User: The target is a DUF721 domain-containing protein from unclassified Gammaproteobacteria.

Target sequence: MIRKNPSSISKILNSKLGKMSNLIKEINRHNKITSKIKGLLPKEDADHLVDANISKDGTLILLVDSSEWAARIRYIAPDLVKKKIIVKVLPQKN

Starting nanobody, numbered sequentially along the chain: QVQLQESGGGLVQAGGSLRLSCAAAGRTSSIYDMGWFRQAPGKEREFVGTMNWSSGNTYYADSVKGRFIISRDNAKNTVYLQMNSLKPEDTAVYYCAATVEDSRTGAYTAYWGQGTQVTVSS

Computed backbone of the complex, before any changes:
Amino acid sequence: MIRKNPSSISKILNSKLGKMSNLIKEINRHNKITSKIKGLLPKEDADHLVDANISKDGTLILLVDSSEWAARIRYIAPDLVKKKIIVKVLPQKN
Amino acid sequence: QVQLQESGGGLVQAGGSLRLSCAAAGRTSSIYDMGWFRQAPGKEREFVGTMNWSSGNTYYADSVKGRFIISRDNAKNTVYLQMNSLKPEDTAVYYCAATVEDSRTGAYTAYWGQGTQVTVSS
């Protein structure tokens, strides 16, 4: 009777669960940062913020749903946080 | 750094017109956008309009569309706000603002003028 090594199956499964756990943590981190920044922005501007994240070097990266709202946010965001700020616009359709 | 100075504020009757000016000085070659905000007593600062400096494209708040026009004089590093068909609710301190991009990092900062008072009487 040939038995599979239970330890090797368990290692494969735990590695996949570990990758999934890291992904969930990163999504939650993005959601927390985004909620924080929305709370600092005026309501009208906050409604157009898609995502906020802090990069490895401490730069705040804001993703906004249109160039018009990105232009508005570039004026007001630097006064609200003491971080370098990059404002990006969602990719538009071809 | 960029320094901004507004001028042209004053008292005007409803239905009248007024033109504001904002002169930029300092490191103006890095200006990305220039625009206008306003703040009435007891209210938050409100967006009025913006112009992209390289393209000249403009975008306005709904409350001023069709009445206010942003223009520029590239030779003088000056942006203007032409305010027509003025209403008492346009009464506010008007602030000029500029955004500056750091071309190395893509990061933005903003500079603000001291403000100029506009009062629209009924």

Expert: All structures and effects described here are computed predictions, and none has been confirmed by experiment.

User: What happens with Y32K, A107V and T109K in the binder?

Expert: Y32 in CDR1 rests against target R74. In CDR3, A107 grazes target K84, I85 and I86, and T109 grazes target P78. Together the substitutions give a predicted gain, making this the best design so far. V107 now packs against target K84 and I86, neither lysine holds a steady contact, and binder D33 loosens from target Y75. Valine's extra nonpolar surface may explain the gain, though its effect is not isolated.

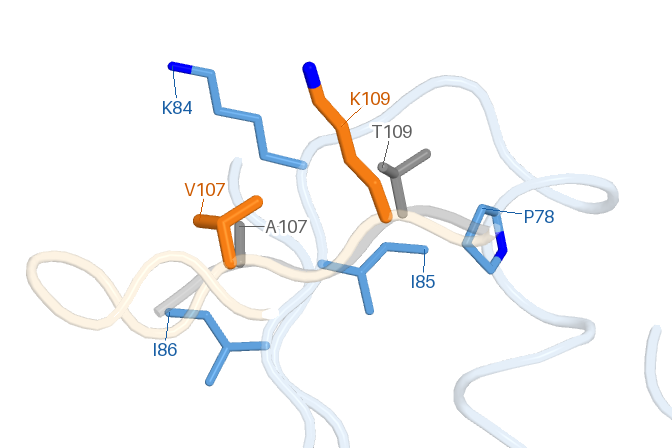
A107V and T109K near target P78, K84, I85 and I86, with old side chains gray, new ones orange and target residues blue. Dashes in these pictures mark polar contacts in a single prediction; the discussion ignores those that don't recur across predictions.

User: With those three kept, what does Y59N do?

Expert: Y59 in CDR2 lies against target E68. The substitution brings a large predicted loss, and the binder has no reliable placement on the target. Asparagine is shorter and lacks the ring, so it probably cannot cover the same stretch of the glutamate.

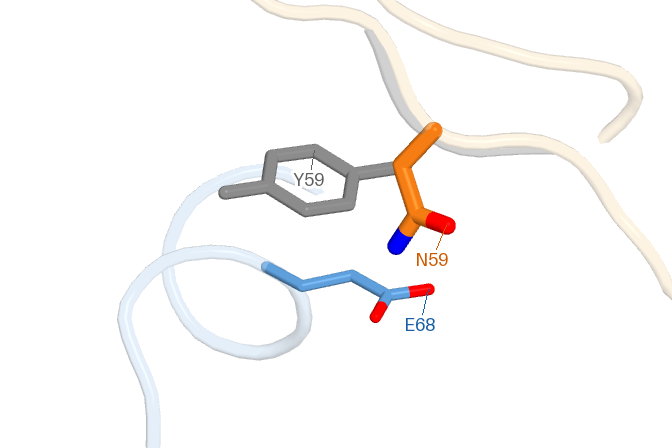
Y59N beside target E68, overlaid on the earlier pose.

User: How about G35S, A97K and Y108W?

Expert: G35 in CDR1 hydrogen-bonds to target Y75 through its backbone, and A97 in CDR3 touches the same tyrosine. Y108, also in CDR3, packs against and hydrogen-bonds to target R74, while its backbone pairs with that of target I85. The combination is predicted to be very harmful, leaving the binding mode uncertain. Every side chain grows, so crowding is plausible, especially around target Y75.

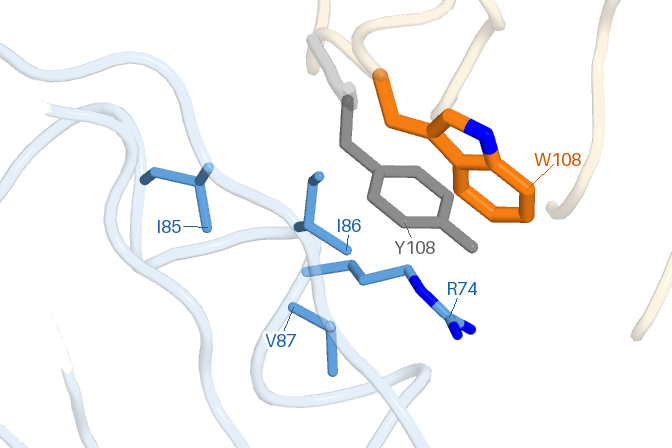
Y108W with target R74, I85, I86 and V87, overlaid on the earlier pose.

User: And Y59F, T99L and Y108K?

Expert: Y59 covers target E68, T99 in CDR3 sits against target R74 and Y75, and Y108 meets target R74 and I85. The result is a large predicted loss, with no dependable model of the complex. Lysine could put a positive charge beside target R74, but the lost hydroxyls at 59 and 99 might also matter.

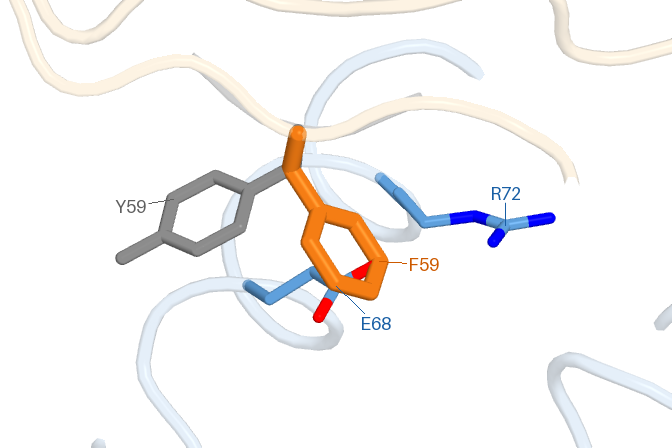
Y59F near target E68 and R72, overlaid on the earlier pose.

User: What about D33V, G106E and Y108F?

Expert: D33 in CDR1 only brushes target A71, R74 and Y75, and G106 in CDR3 brushes target I85 and I86. Y108 has its hydrogen bond to target R74. This set is predicted to be strongly harmful, and no clear pose emerges. It removes both an acid and a hydroxyl near that arginine and adds a charge near the isoleucines, any of which could contribute.

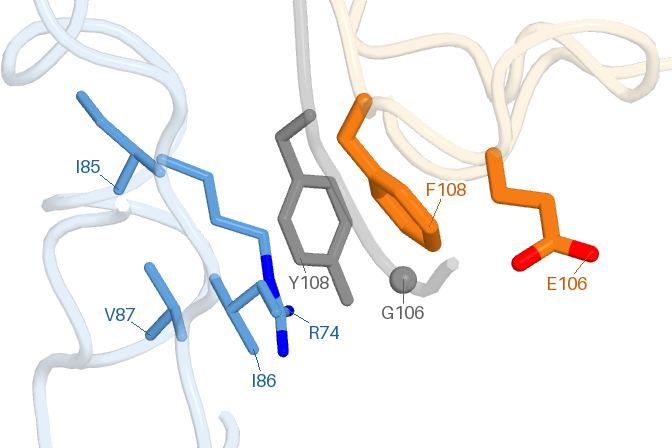
Y108F and G106E with target R74, I85, I86 and V87, overlaid on the earlier pose.

User: How do T99W, T105V and Y108G fare?

Expert: T99 contacts target R74 and Y75, T105 in CDR3 grazes target I86, and Y108 lies on target R74. They produce a predicted loss. W99 keeps the threonine's partners, reaches target P78 and makes a backbone hydrogen bond to target Y75. V105 still hardly engages, and G108 retains only the backbone pairing with target I85.

Binder D33 gains a salt bridge to target R74 and hydrogen bonds to target Y75. However, binder M34 and G35 lose their backbone bonds to that tyrosine, and binder F37 leaves target I76. The altered grip on the tyrosine and the missing side chain at 108 may outweigh the new contacts.

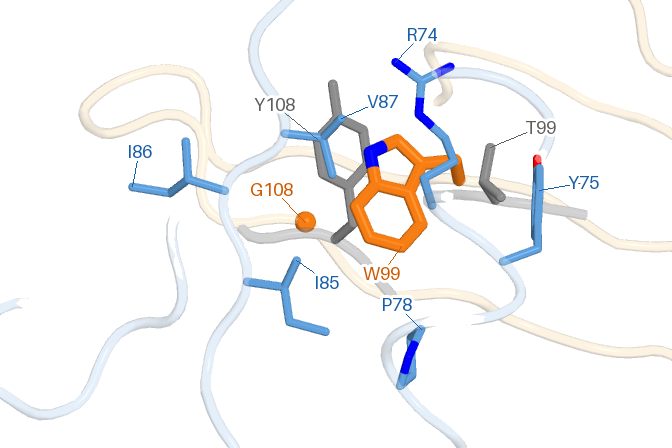
T99W and Y108G among target R74, Y75, P78, I85, I86 and V87.

User: What does Y108I do alone?

Expert: It replaces the tyrosine that packs against and hydrogen-bonds to target R74. The substitution is predicted to be helpful, and this becomes the best design so far. I108 gives up that hydrogen bond but nestles against target R74, P78 and I85, keeping the backbone pairing. Binder D33 forms a salt bridge with target R74 and settles on target Y75, while binder A110 reaches target P78. A compact, branched side chain seems to fit this largely nonpolar patch better, and may free the arginine to meet D33.

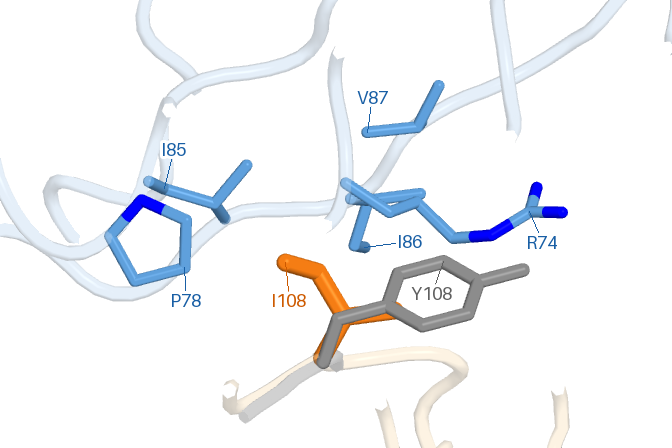
Y108I among target R74, P78, I85, I86 and V87.

User: Carrying I108 forward, what about T50M?

Expert: T50 in CDR2 both touches and hydrogen-bonds to target Y75. Methionine causes a large predicted loss, with no trustworthy pose. It lacks the hydroxyl and is longer, so it probably removes the tyrosine's polar partner while crowding its ring.

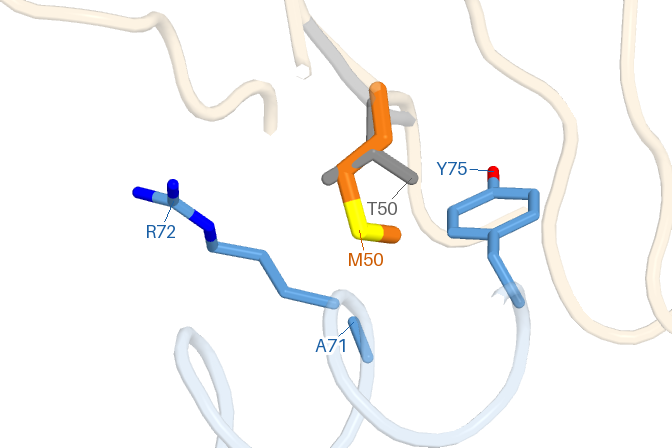
T50M near target A71, R72 and Y75, overlaid on the earlier pose.

User: And T58A, V107P and A110Y?

Expert: T58 in CDR2 has no steady contact, V107 leans on target K84, and A110 in CDR3 fits against target Y75 and P78. These are predicted to be very harmful, and the binder's position becomes uncertain. Proline could distort the backbone next to the pairing with target I85, or tyrosine could be too big for 110.

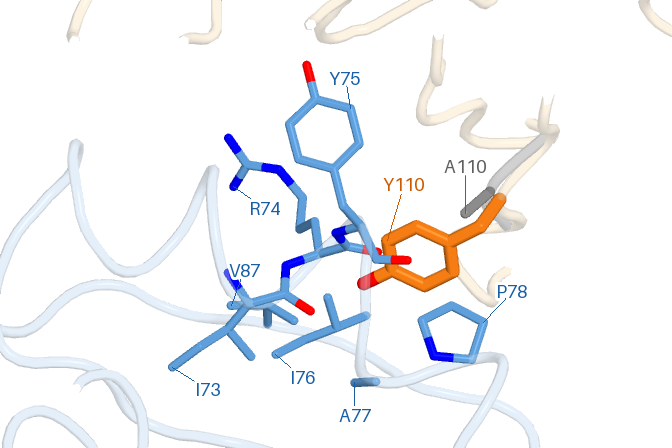
A110Y beside target residues I73 through P78 and V87, overlaid on the earlier pose.

User: What comes of A97W, G106Y and V107I?

Expert: A97 touches target Y75, G106 skims target I85 and I86, and V107 contacts target K84. A large predicted loss follows, without a credible arrangement of the complex. Two tiny residues become aromatic, so excess bulk is a likely cause, though the effects cannot be separated.

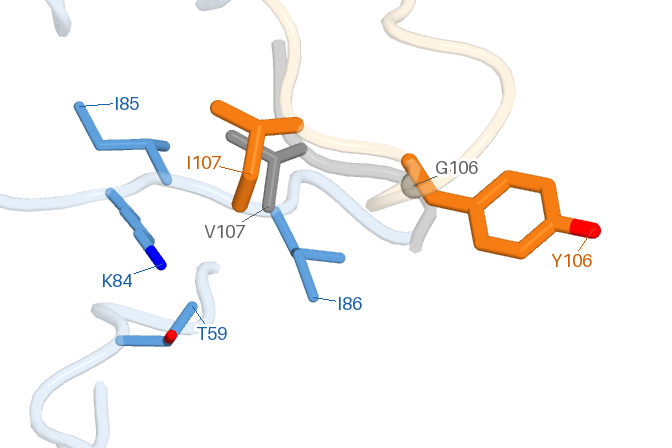
V107I and G106Y near target T59, K84, I85 and I86, overlaid on the earlier pose.

User: What about D33I by itself?

Expert: D33 now forms the salt bridge with target R74 and rests on target Y75. Isoleucine is predicted to be strongly harmful, leaving no reliable pose. It cannot pair with the arginine, which suggests that the negative charge matters here.

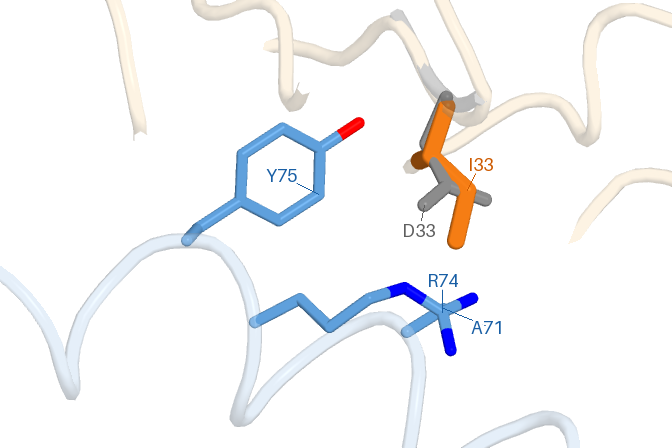
D33I near target A71, R74 and Y75, overlaid on the earlier pose.

User: And D33T with M34V and A97S?

Expert: D33 pairs with target R74, the backbone of M34 in CDR1 bonds to target Y75, and A97 touches that tyrosine. This design shows a large predicted loss and no settled binding mode. Threonine is polar but uncharged, so the result fits a need for the acid, although the other substitutions may contribute.

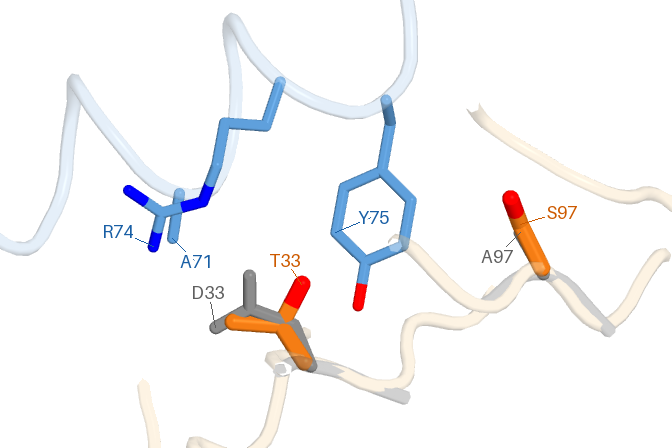
D33T and A97S near target A71, R74 and Y75, overlaid on the earlier pose.

User: How about G35I, T50Y and I108W?

Expert: G35 and T50 both hydrogen-bond to target Y75, and I108 sits against target R74, P78 and I85. The trio is predicted to be very harmful, with the pose left unresolved. Added bulk could block the space for target Y75 or overfill the patch at 108.

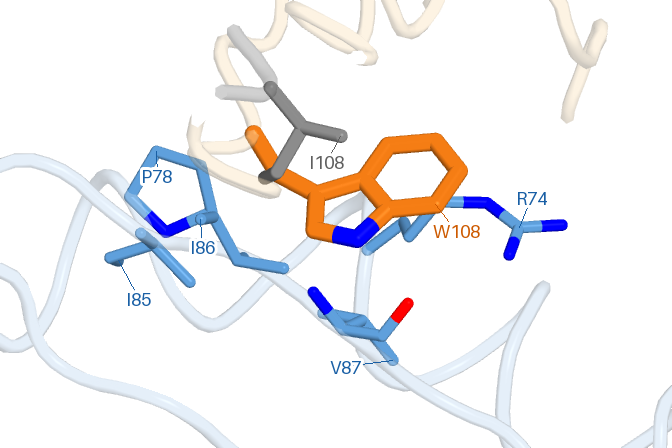
I108W with target R74, P78, I85, I86 and V87, overlaid on the earlier pose.

User: What does A97Y do alone?

Expert: A97 presents just a methyl group to target Y75. Tyrosine gives a large predicted loss, and the complex cannot be modelled with confidence. The new ring probably competes for the space that the target's ring occupies. Lysine, tryptophan and even serine here also appear in designs with large losses, though always alongside other substitutions.

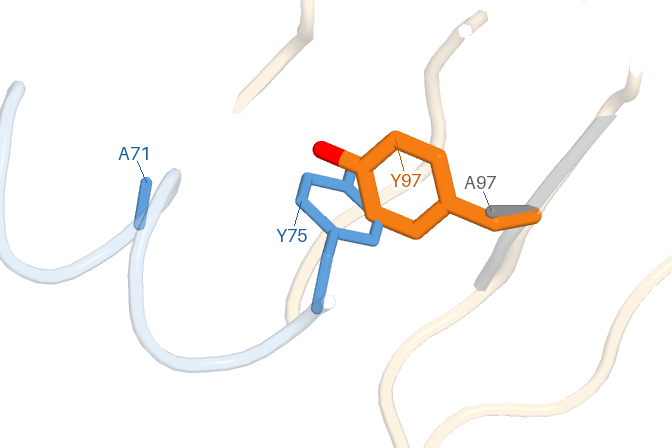
A97Y near target A71 and Y75, overlaid on the earlier pose.

User: And A110Y alone?

Expert: A110 lies close against target Y75 and P78. This is predicted to be strongly harmful, with no dependable placement of the binder. There is probably too little room for a ring against the target's helix. This substitution could by itself account for the earlier loss with T58A and V107P, so their effects remain unknown.

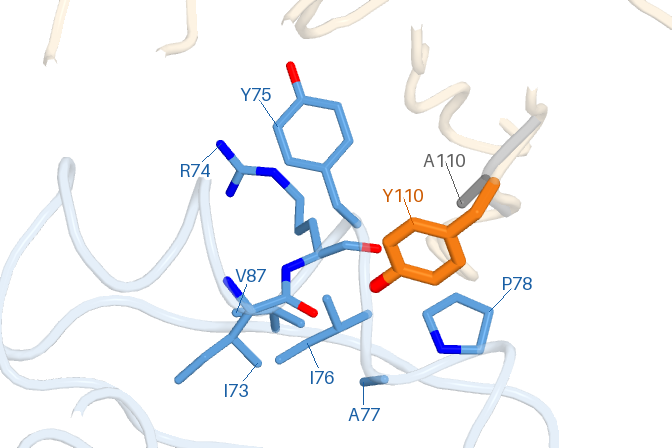
A110Y next to target residues I73 through P78 and V87, overlaid on the earlier pose.

User: What happens with M34L, S54A and I108Y?

Expert: M34 bonds to target Y75 through its backbone, S54 in CDR2 has no steady contact, and I108 packs against target R74, P78 and I85. The outcome is a predicted loss. L34 keeps the backbone bond, and A54 stays out of contact. Y108 retains the pairing with target I85 but packs only against target R74. That arginine loses its salt bridge with binder D33 and its contact with binder K32, a like-charged neighbor. This largely reverses the changes seen with Y108I, so the returning tyrosine is the likeliest cause.

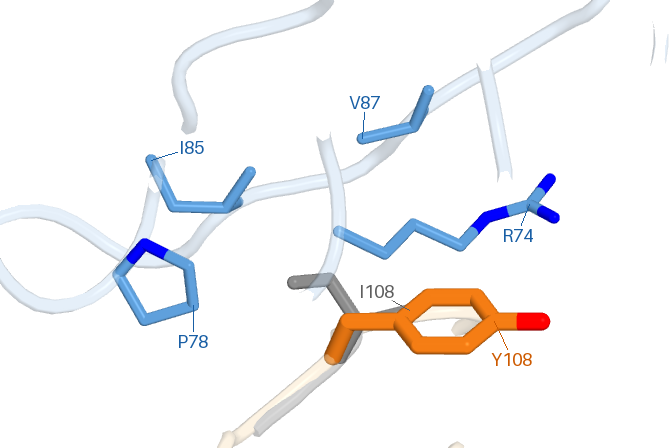
I108Y among target R74, P78, I85 and V87.

User: Which design is best overall, and what does this target want from a binder?

Expert: The best carries Y32K, A107V, Y108I and T109K, a large predicted gain over the start, with a confidently modelled interface.

Final sequence: QVQLQESGGGLVQAGGSLRLSCAAAGRTSSIKDMGWFRQAPGKEREFVGTMNWSSGNTYYADSVKGRFIISRDNAKNTVYLQMNSLKPEDTAVYYCAATVEDSRTGVIKAYWGQGTQVTVSS

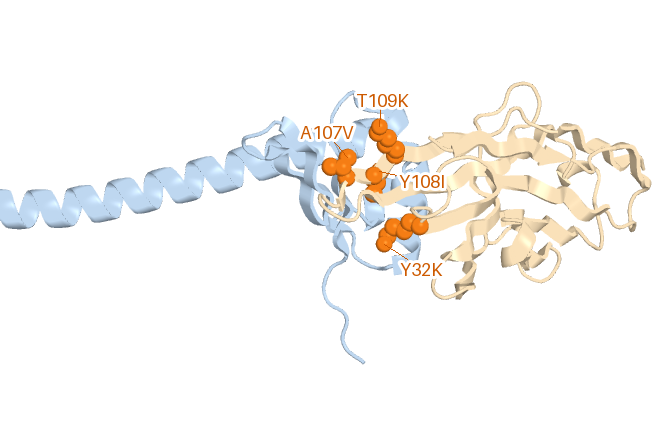
The final complex, with the target pale blue, the binder pale orange and side chains that differ from the start as orange spheres.

The predictions favor a close fit around target Y75. That means small residues at binder 97 and 110, threonine's hydroxyl at 50, and backbone hydrogen bonds from 34 and 35, with glycine the safest choice at 35. Binder framework residues F37 and W112 also pack against this tyrosine.

They also favor aspartate at binder 33 facing target R74, and a branched nonpolar residue, isoleucine, at 108, with its backbone paired to target I85. Binder Y59 is worth keeping against target E68. Valine at 107 appears to suit target K84, although its benefit is not separated from that of the two lysines. In the final model, binder R45 and W112 also engage target D79, and binder F47 rests on target R72.

The substitutions to avoid, by these predictions, are those that put bulk at 97, 110 or 50, remove the acid at 33, or trade the ring at 59 for a short polar side chain.